This worked example follows a nanobody, a single-domain antibody of 123 residues, against a bacterial protein described as containing a DUF7000 domain. A structure prediction model supplied every structure here and its confidence in the interface supplied every verdict on binding; nothing was measured in the laboratory.

Target, DUF7000 domain-containing protein: MKTLNEQIESYTQQLRRGEIQIAYKGILAFMGKLRAAFIKKYPHYDVSNIYPGYLDMSYFSLSTKSLKDQGLKIAIVYLHEKGSFEGWLSARNRDIARNYKLVLNNLSDEINIFHDQDNQDAIMECILIDTPDFEDQAQLINVIDQRVEKFVAAIINH

Starting design, nanobody: QVQLVESGGGLVQAGGSLRLSCTASGRDFSRYSMAWFRQAPGKERDRVSAISASGRQTWYHDSVKGRFTISRDNAKNTVYLQMNSLKPEDTAVYYCAADKSRLIDFFDDYDYWGQGTQVTVSS

Numbering runs sequentially along each chain shown, so the nanobody numbers do not follow an antibody scheme. The starting design leans on the target mostly through its long CDR3, with help from CDR2. The target offers strands and loops carrying aromatic residues (Y51, Y54, Y59, W88), basic ones (K73, R92, R94) and an acidic one, D121. The binder's R102 forms a salt bridge with target D121, D105 forms one with K73, and D99 and D111 both pair with R94. F106 and F107 lie against the stretch from S90 to R94 and its surroundings. In CDR2, R56 rests on Y54 and Q57 on Y51.

The first design carries the replacement Q57W in CDR2. Q57 packs against target Y51, and its side chain hydrogen-bonds to the backbone of G53. If Q57W is introduced into the binder, binding to the target is predicted to weaken greatly. The model gives no reliable pose for W57, so its contacts cannot be read. Tryptophan is much larger and lacks glutamine's amide, which may cost the bond to G53. The starting design remains the best so far.

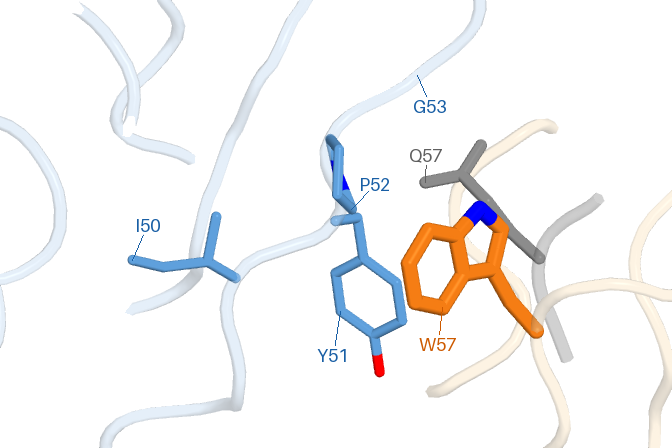
The Q57W replacement in CDR2, with the old side chain in gray, the new one in orange and target residues I50, Y51, P52 and G53 in blue. Each close-up shows one of several predicted models, with close polar atoms joined by dashes; the discussion ignores those that don't recur across predictions.

Four replacements come together in R56K/R102E/F106L/F107L. R56 packs on Y54. R102 packs on M57 and W88, hydrogen-bonds to N119 and forms a salt bridge with D121. F106 covers G71, L72, K73, A91 and R92, while F107 covers R92, N93 and R94. The predicted outcome for engagement of the target is a large loss, and the starting design is kept. No trustworthy pose emerges. R102E puts a negative charge where a positive one met D121, a likely contributor, but the four effects cannot be separated.

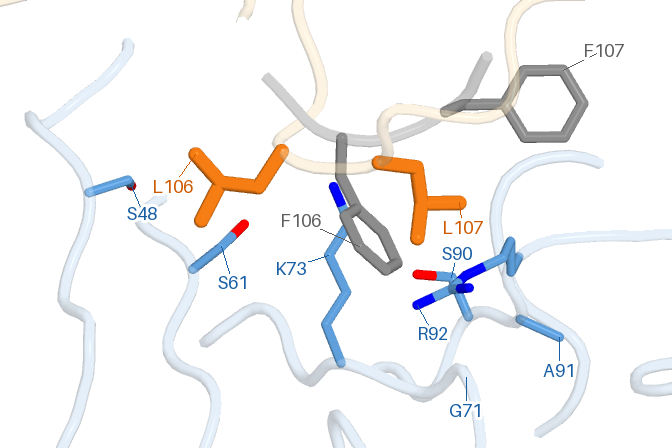
F106L and F107L beside target residues K73, S90, A91 and R92.

D108S concerns a CDR3 aspartate that packs on target R92 and shares a backbone-to-backbone hydrogen bond with it. Predicted affinity following D108S turns out far lower, so D108 stays. The new pose is too uncertain to interpret. Serine is small and polar but uncharged, and losing a negative charge beside the basic R92 is a plausible reason.

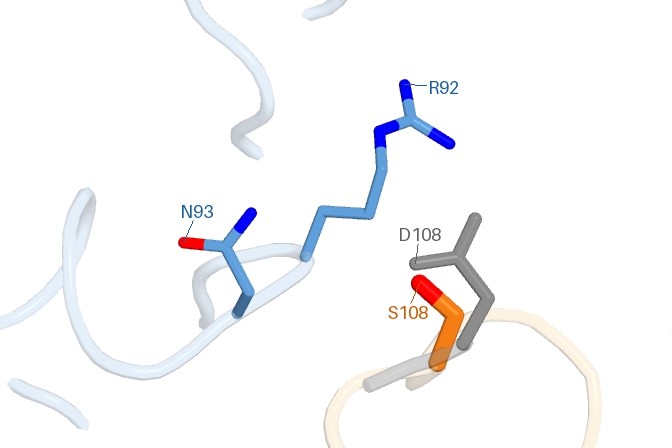
D108S beside target residues R92 and N93.

F107Y keeps an aromatic ring and adds a hydroxyl group. F107 lies against R92, N93 and R94 of the target. Predicted binding strength for the F107Y variant seems lower than for the best design so far, a plain loss rather than a large one, and F107 is retained. Y107 has no dependable pose. Since the ring is preserved, the added size and polarity of the hydroxyl are the likelier problem.

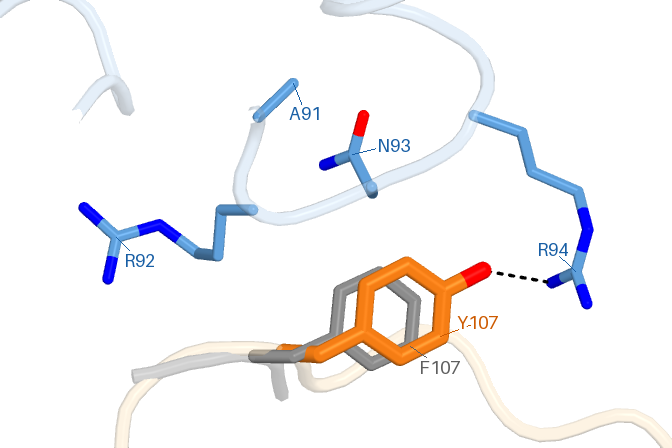
F107Y beside target residues A91, R92, N93 and R94.

The next design combines Q57F/D99W/D105E/F106Y. Besides the Q57 and F106 contacts already described, it alters D99, which forms a salt bridge with R94, and D105, which packs on Y51 and Y59, hydrogen-bonds to Y59 and S61 and forms a salt bridge with K73. The predicted change in binding is a large decrease, and none of the four is carried forward. The model settles on no clear pose. D99W removes a charge that faced R94, which may contribute, but the design does not show which replacement matters most.

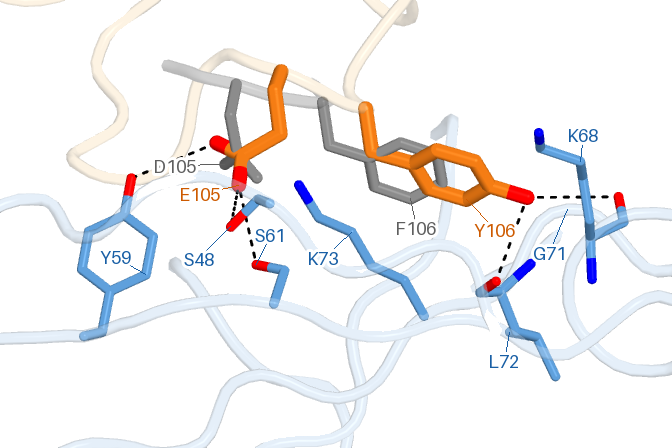
F106Y and D105E beside target residues Y59, S61, L72 and K73.

D108G returns to the aspartate beside R92, this time leaving no side chain at all. The D108G variant, compared with the best design so far, is judged far worse in predicted binding, and D108 is kept again. Its pose is not reliable. Glycine, like serine, carries no charge, so both results fit the idea that a negative side chain is favored next to R92; glycine's extra backbone flexibility could also play a part.

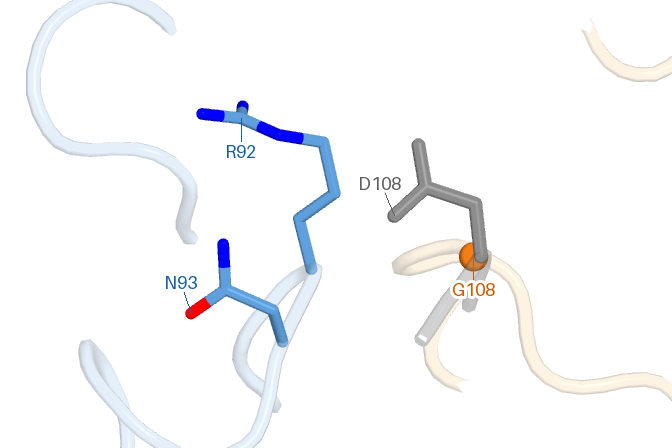
D108G laid onto the earlier design's pose, beside target residues R92 and N93.

S101D changes a CDR3 serine whose contact is a hydrogen bond to target D121. If S101D is introduced into the binder, binding is predicted to weaken greatly, so serine stays. D101 cannot be placed with confidence. The simplest inference is charge: an aspartate here would face another aspartate, and the two should repel.

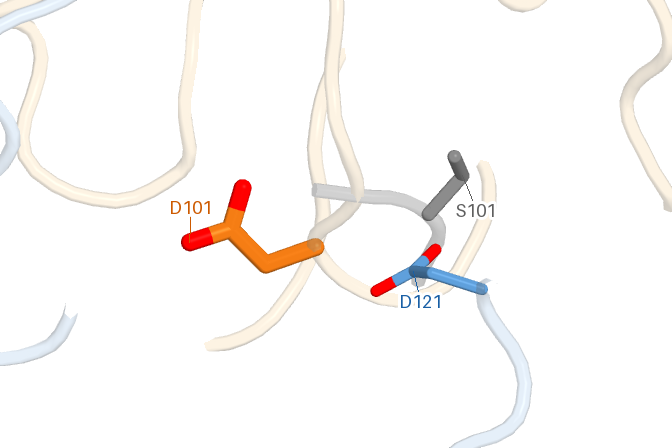
S101D laid onto the earlier design's pose, beside target residue D121.

D109E lengthens an acidic side chain without changing its charge. D109 packs on N93 and hydrogen-bonds to the backbone of R94, and its own backbone also bonds to R94. The predicted outcome of D109E for engagement of the target is a plain loss, and D109 remains. No firm pose is available for E109. With the charge unchanged, the extra length is the likely difficulty.

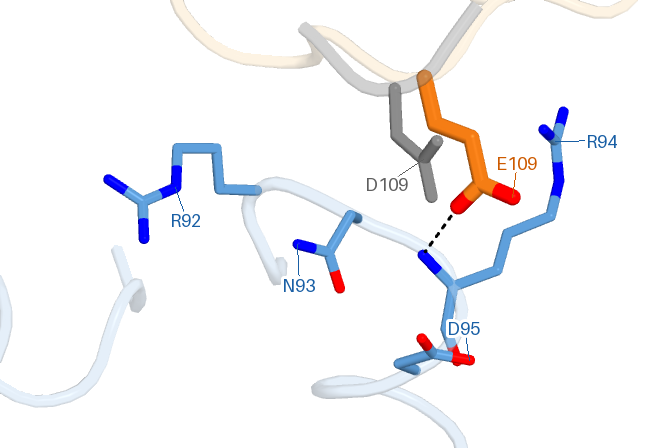
D109E beside target residues R92, N93, R94 and D95.

D99L/S101G/R102P/I104K alters four CDR3 positions. D99 pairs with R94, S101 bonds to D121, and R102 holds M57, W88, N119 and D121. I104 packs on Y51, while its backbone hydrogen-bonds to Y59. Predicted affinity following these changes turns out far lower, and all four original residues are kept. The variant's pose is unclear. Replacing R102 with proline removes the positive charge that met D121, a probable part of the loss, though its share is unknown.

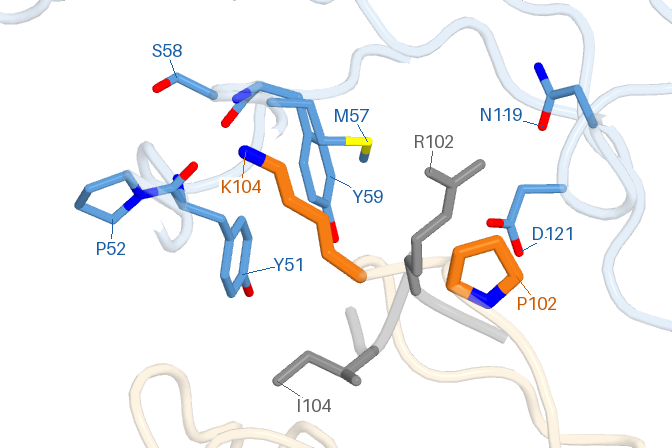
R102P and I104K laid onto the earlier design's pose, beside target residues Y51, M57, Y59, N119 and D121.

D105F tests a single position, the aspartate that forms a salt bridge with K73 and hydrogen bonds with Y59 and S61. Predicted binding strength for the D105F variant seems far lower than for the best design so far, so D105 is retained. F105 has no well-defined pose. Phenylalanine could add hydrophobic surface near Y51 and Y59, but it can replace neither the charge facing K73 nor the side chain's hydrogen bonds.

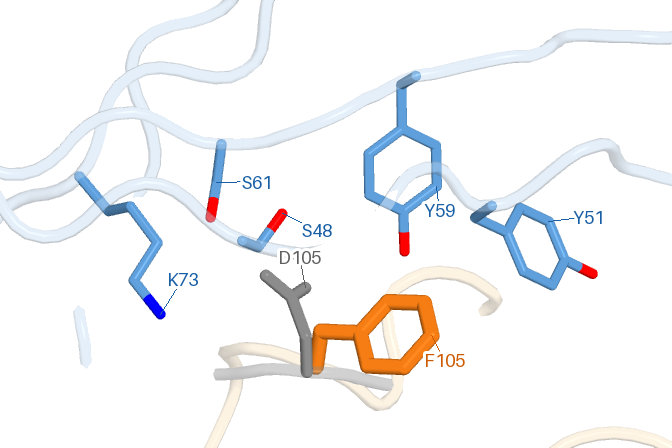
D105F beside target residues Y51, Y59, S61 and K73.

D105N/F106M/F107N/D111M touches four residues of the same loop. D105 meets K73, F106 and F107 cover the neighboring surface from G71 to R94, and D111 forms a salt bridge with R94. The predicted change in binding is a large decrease, and none of these replacements is kept. Again the pose is not dependable. Two acidic groups that faced basic target residues are gone, which may explain part of the result, but the replacements are not separated.

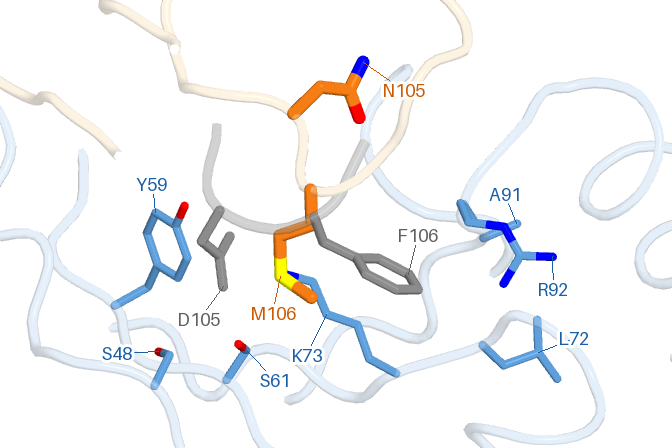
F106M and D105N laid onto the earlier design's pose, beside target residues Y59, S61, K73, A91 and R92.

S101R places a long, positively charged side chain where the serine hydrogen-bonds to D121. The S101R variant, compared with the best design so far, is judged far better in predicted binding, and it becomes the best design so far. R101 now packs on Q120 and D121, though it also lies near R94, which has the same charge. The backbones of L103 and D105 gain hydrogen bonds to D121 and K73, while D99 loses its salt bridge with R94. A positive charge close to D121 probably helps.

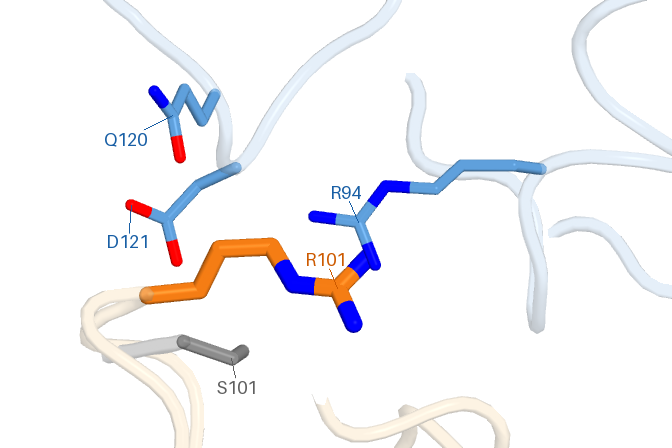
S101R beside target residues R94, Q120 and D121.

F106L is now tried alone, on the design carrying R101. F106 packs on L72, K73, S90, A91 and R92. If F106L is introduced into this binder, binding to the target is predicted to improve, and L106 is carried forward. The leucine keeps contact with K73, S90, A91 and R92 and gives up L72. A smaller hydrophobic side chain may simply suit this spot better than a ring.

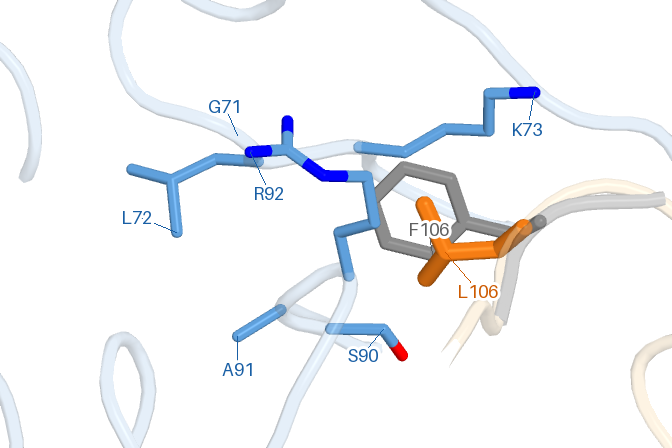
F106L beside target residues L72, K73, S90, A91 and R92.

Q57E/R102D/L103F/L106I is built on the design with R101 and L106. Q57 touches Y51, P52 and G53, R102 holds M57, N119 and D121, L103 packs on Y59 and D121, and L106 covers K73 and S90 to R92. The predicted outcome for engagement of the target is a large loss, and all four residues are restored. F103 gains M57, A75 and W88, and I106 keeps its predecessor's contacts. D102, however, retains only a backbone hydrogen bond to D121. Its negative charge beside that aspartate is a likely contributor, not a proven cause.

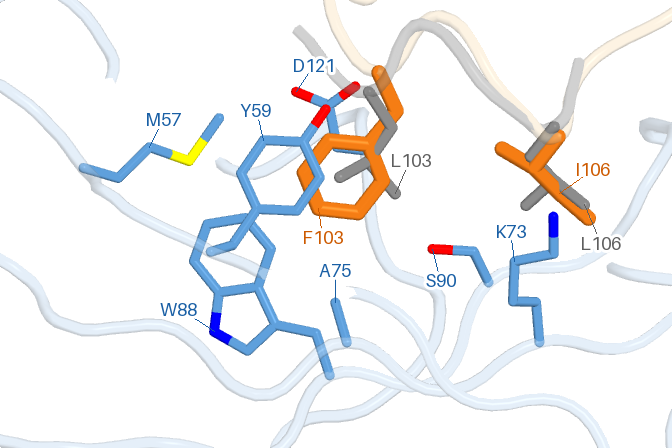
L103F and L106I beside target residues M57, Y59, W88, S90 and D121.

S54T/R56L/D99V/L103T spans CDR2 and CDR3. S54 and R56 pack on Y54, D99 now makes only marginal contact with R94, and L103 packs on Y59 and D121. Predicted affinity following these replacements turns out far lower, so none is kept. Yet T54 and L56 still rest on Y54, and T103 keeps its predecessor's contacts while adding a hydrogen bond to D121. V99 has no lasting contact, and Q57 loses its bond to G53. These modest changes do not clearly explain so large a loss.

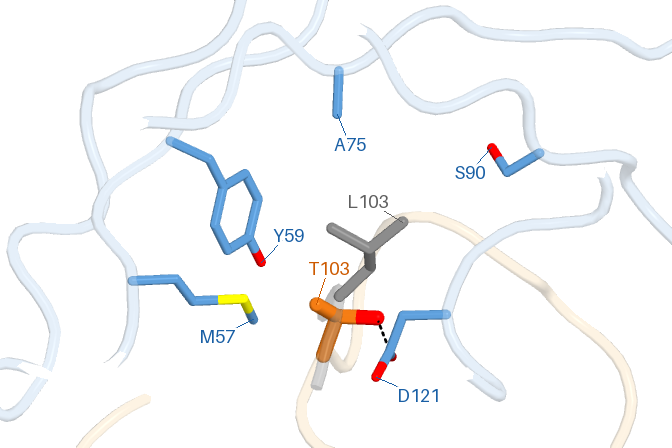
L103T beside target residues M57, Y59, A75, S90 and D121.

R101H/L103V/D105A/D109E revisits four CDR3 positions. R101 packs on Q120 and D121, L103 on Y59 and D121. D105 pairs with K73, and D109 with R94. Predicted binding strength for this variant seems far lower than for the best design so far, which is left unchanged. The pose is not reliable. D105A removes the charge facing K73, a reasonable suspect, but its effect cannot be isolated here.

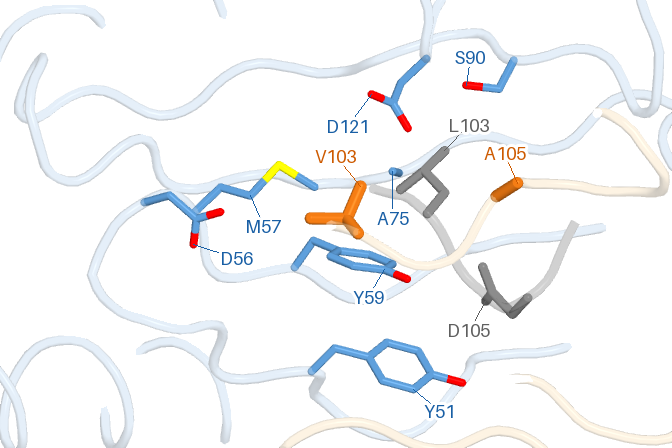
L103V and D105A laid onto the earlier design's pose, beside target residues Y51, M57, Y59 and D121.

R56S/W59F/I104V/L106V makes four side chains smaller. R56 packs on Y54, W59 in CDR2 just reaches Y51, I104 packs on Y51, and L106 covers K73, S90, A91 and R92. The predicted change in binding is an increase, and all four replacements are carried forward. S56 touches G53 and Y54, F59 stays at the edge of Y51, and V104 keeps its predecessor's contacts, but V106 retains only S90. Q57 shifts its side-chain hydrogen bonds from the backbone of G53 to those of Y51 and M57. Less bulk may allow a better fit, though no single replacement can take the credit.

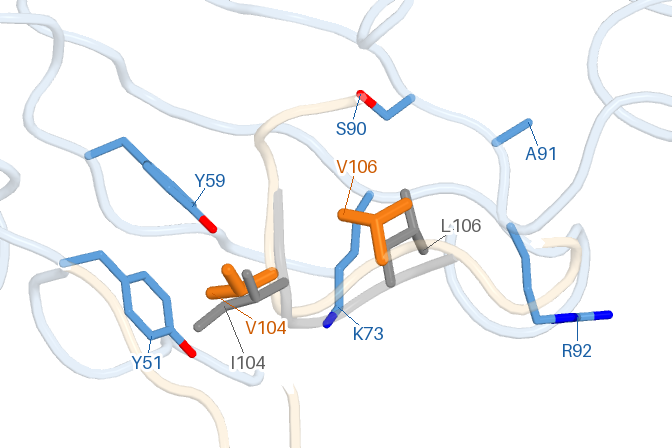
L106V and I104V beside target residues Y51, Y59, S90, A91 and R92.

This last variant is the best overall. It differs from the starting design by R56S/W59F/S101R/I104V/F106V, and its predicted binding is far better.

Final design, nanobody: QVQLVESGGGLVQAGGSLRLSCTASGRDFSRYSMAWFRQAPGKERDRVSAISASGSQTFYHDSVKGRFTISRDNAKNTVYLQMNSLKPEDTAVYYCAADKRRLVDVFDDYDYWGQGTQVTVSS

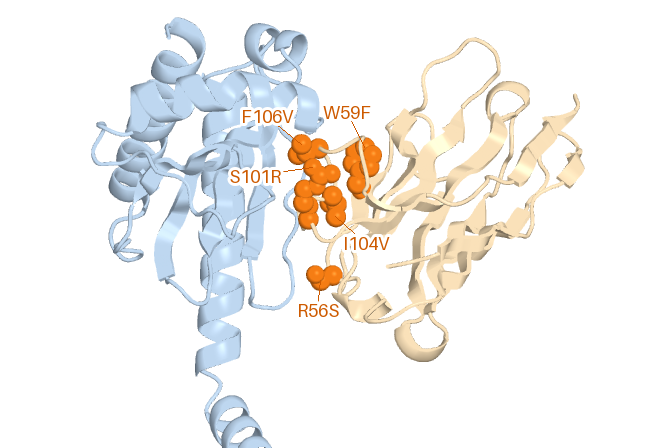
The whole final complex, with the target in pale blue, the binder in pale orange and the side chains that differ from the start as orange spheres.

What this target appears to want, as far as the predictions go, is a CDR3 whose charges answer its own. Acidic side chains belong opposite its basic residues. At binder position 105, aspartate faces K73, and phenylalanine there is strongly disfavored. At 108, aspartate sits beside R92, and neither serine nor glycine replaces it. At 109, aspartate serves R94 better than the longer glutamate, so length matters as well as charge. D111 also pairs with R94, but was replaced only in company, so its own importance is less certain.

Near D121 the preference reverses. Arginine at 101 is strongly favored over serine, and aspartate there is strongly disfavored. R102 also pairs with D121, and every design that replaced it lost ground, though always alongside other changes.

The hydrophobic positions call for more careful sizing. Phenylalanine at 107 is favored over tyrosine. At 106, leucine improves on phenylalanine once R101 is present, and valine belongs to the best design, though its separate effect is unknown. Leucine at 103 was never improved upon, but was changed only in combinations. Valine is accepted at 104.

In CDR2, the predictions favor keeping Q57, whose side chain can bond to the target's backbone near Y51, and avoiding tryptophan there. Serine at 56 and phenylalanine at 59 are compatible with the best design, without proof that either helps alone. Above all, the predictions advise against placing acid beside D121, removing the acids that face K73 and R92, or assuming that a larger side chain will bind better.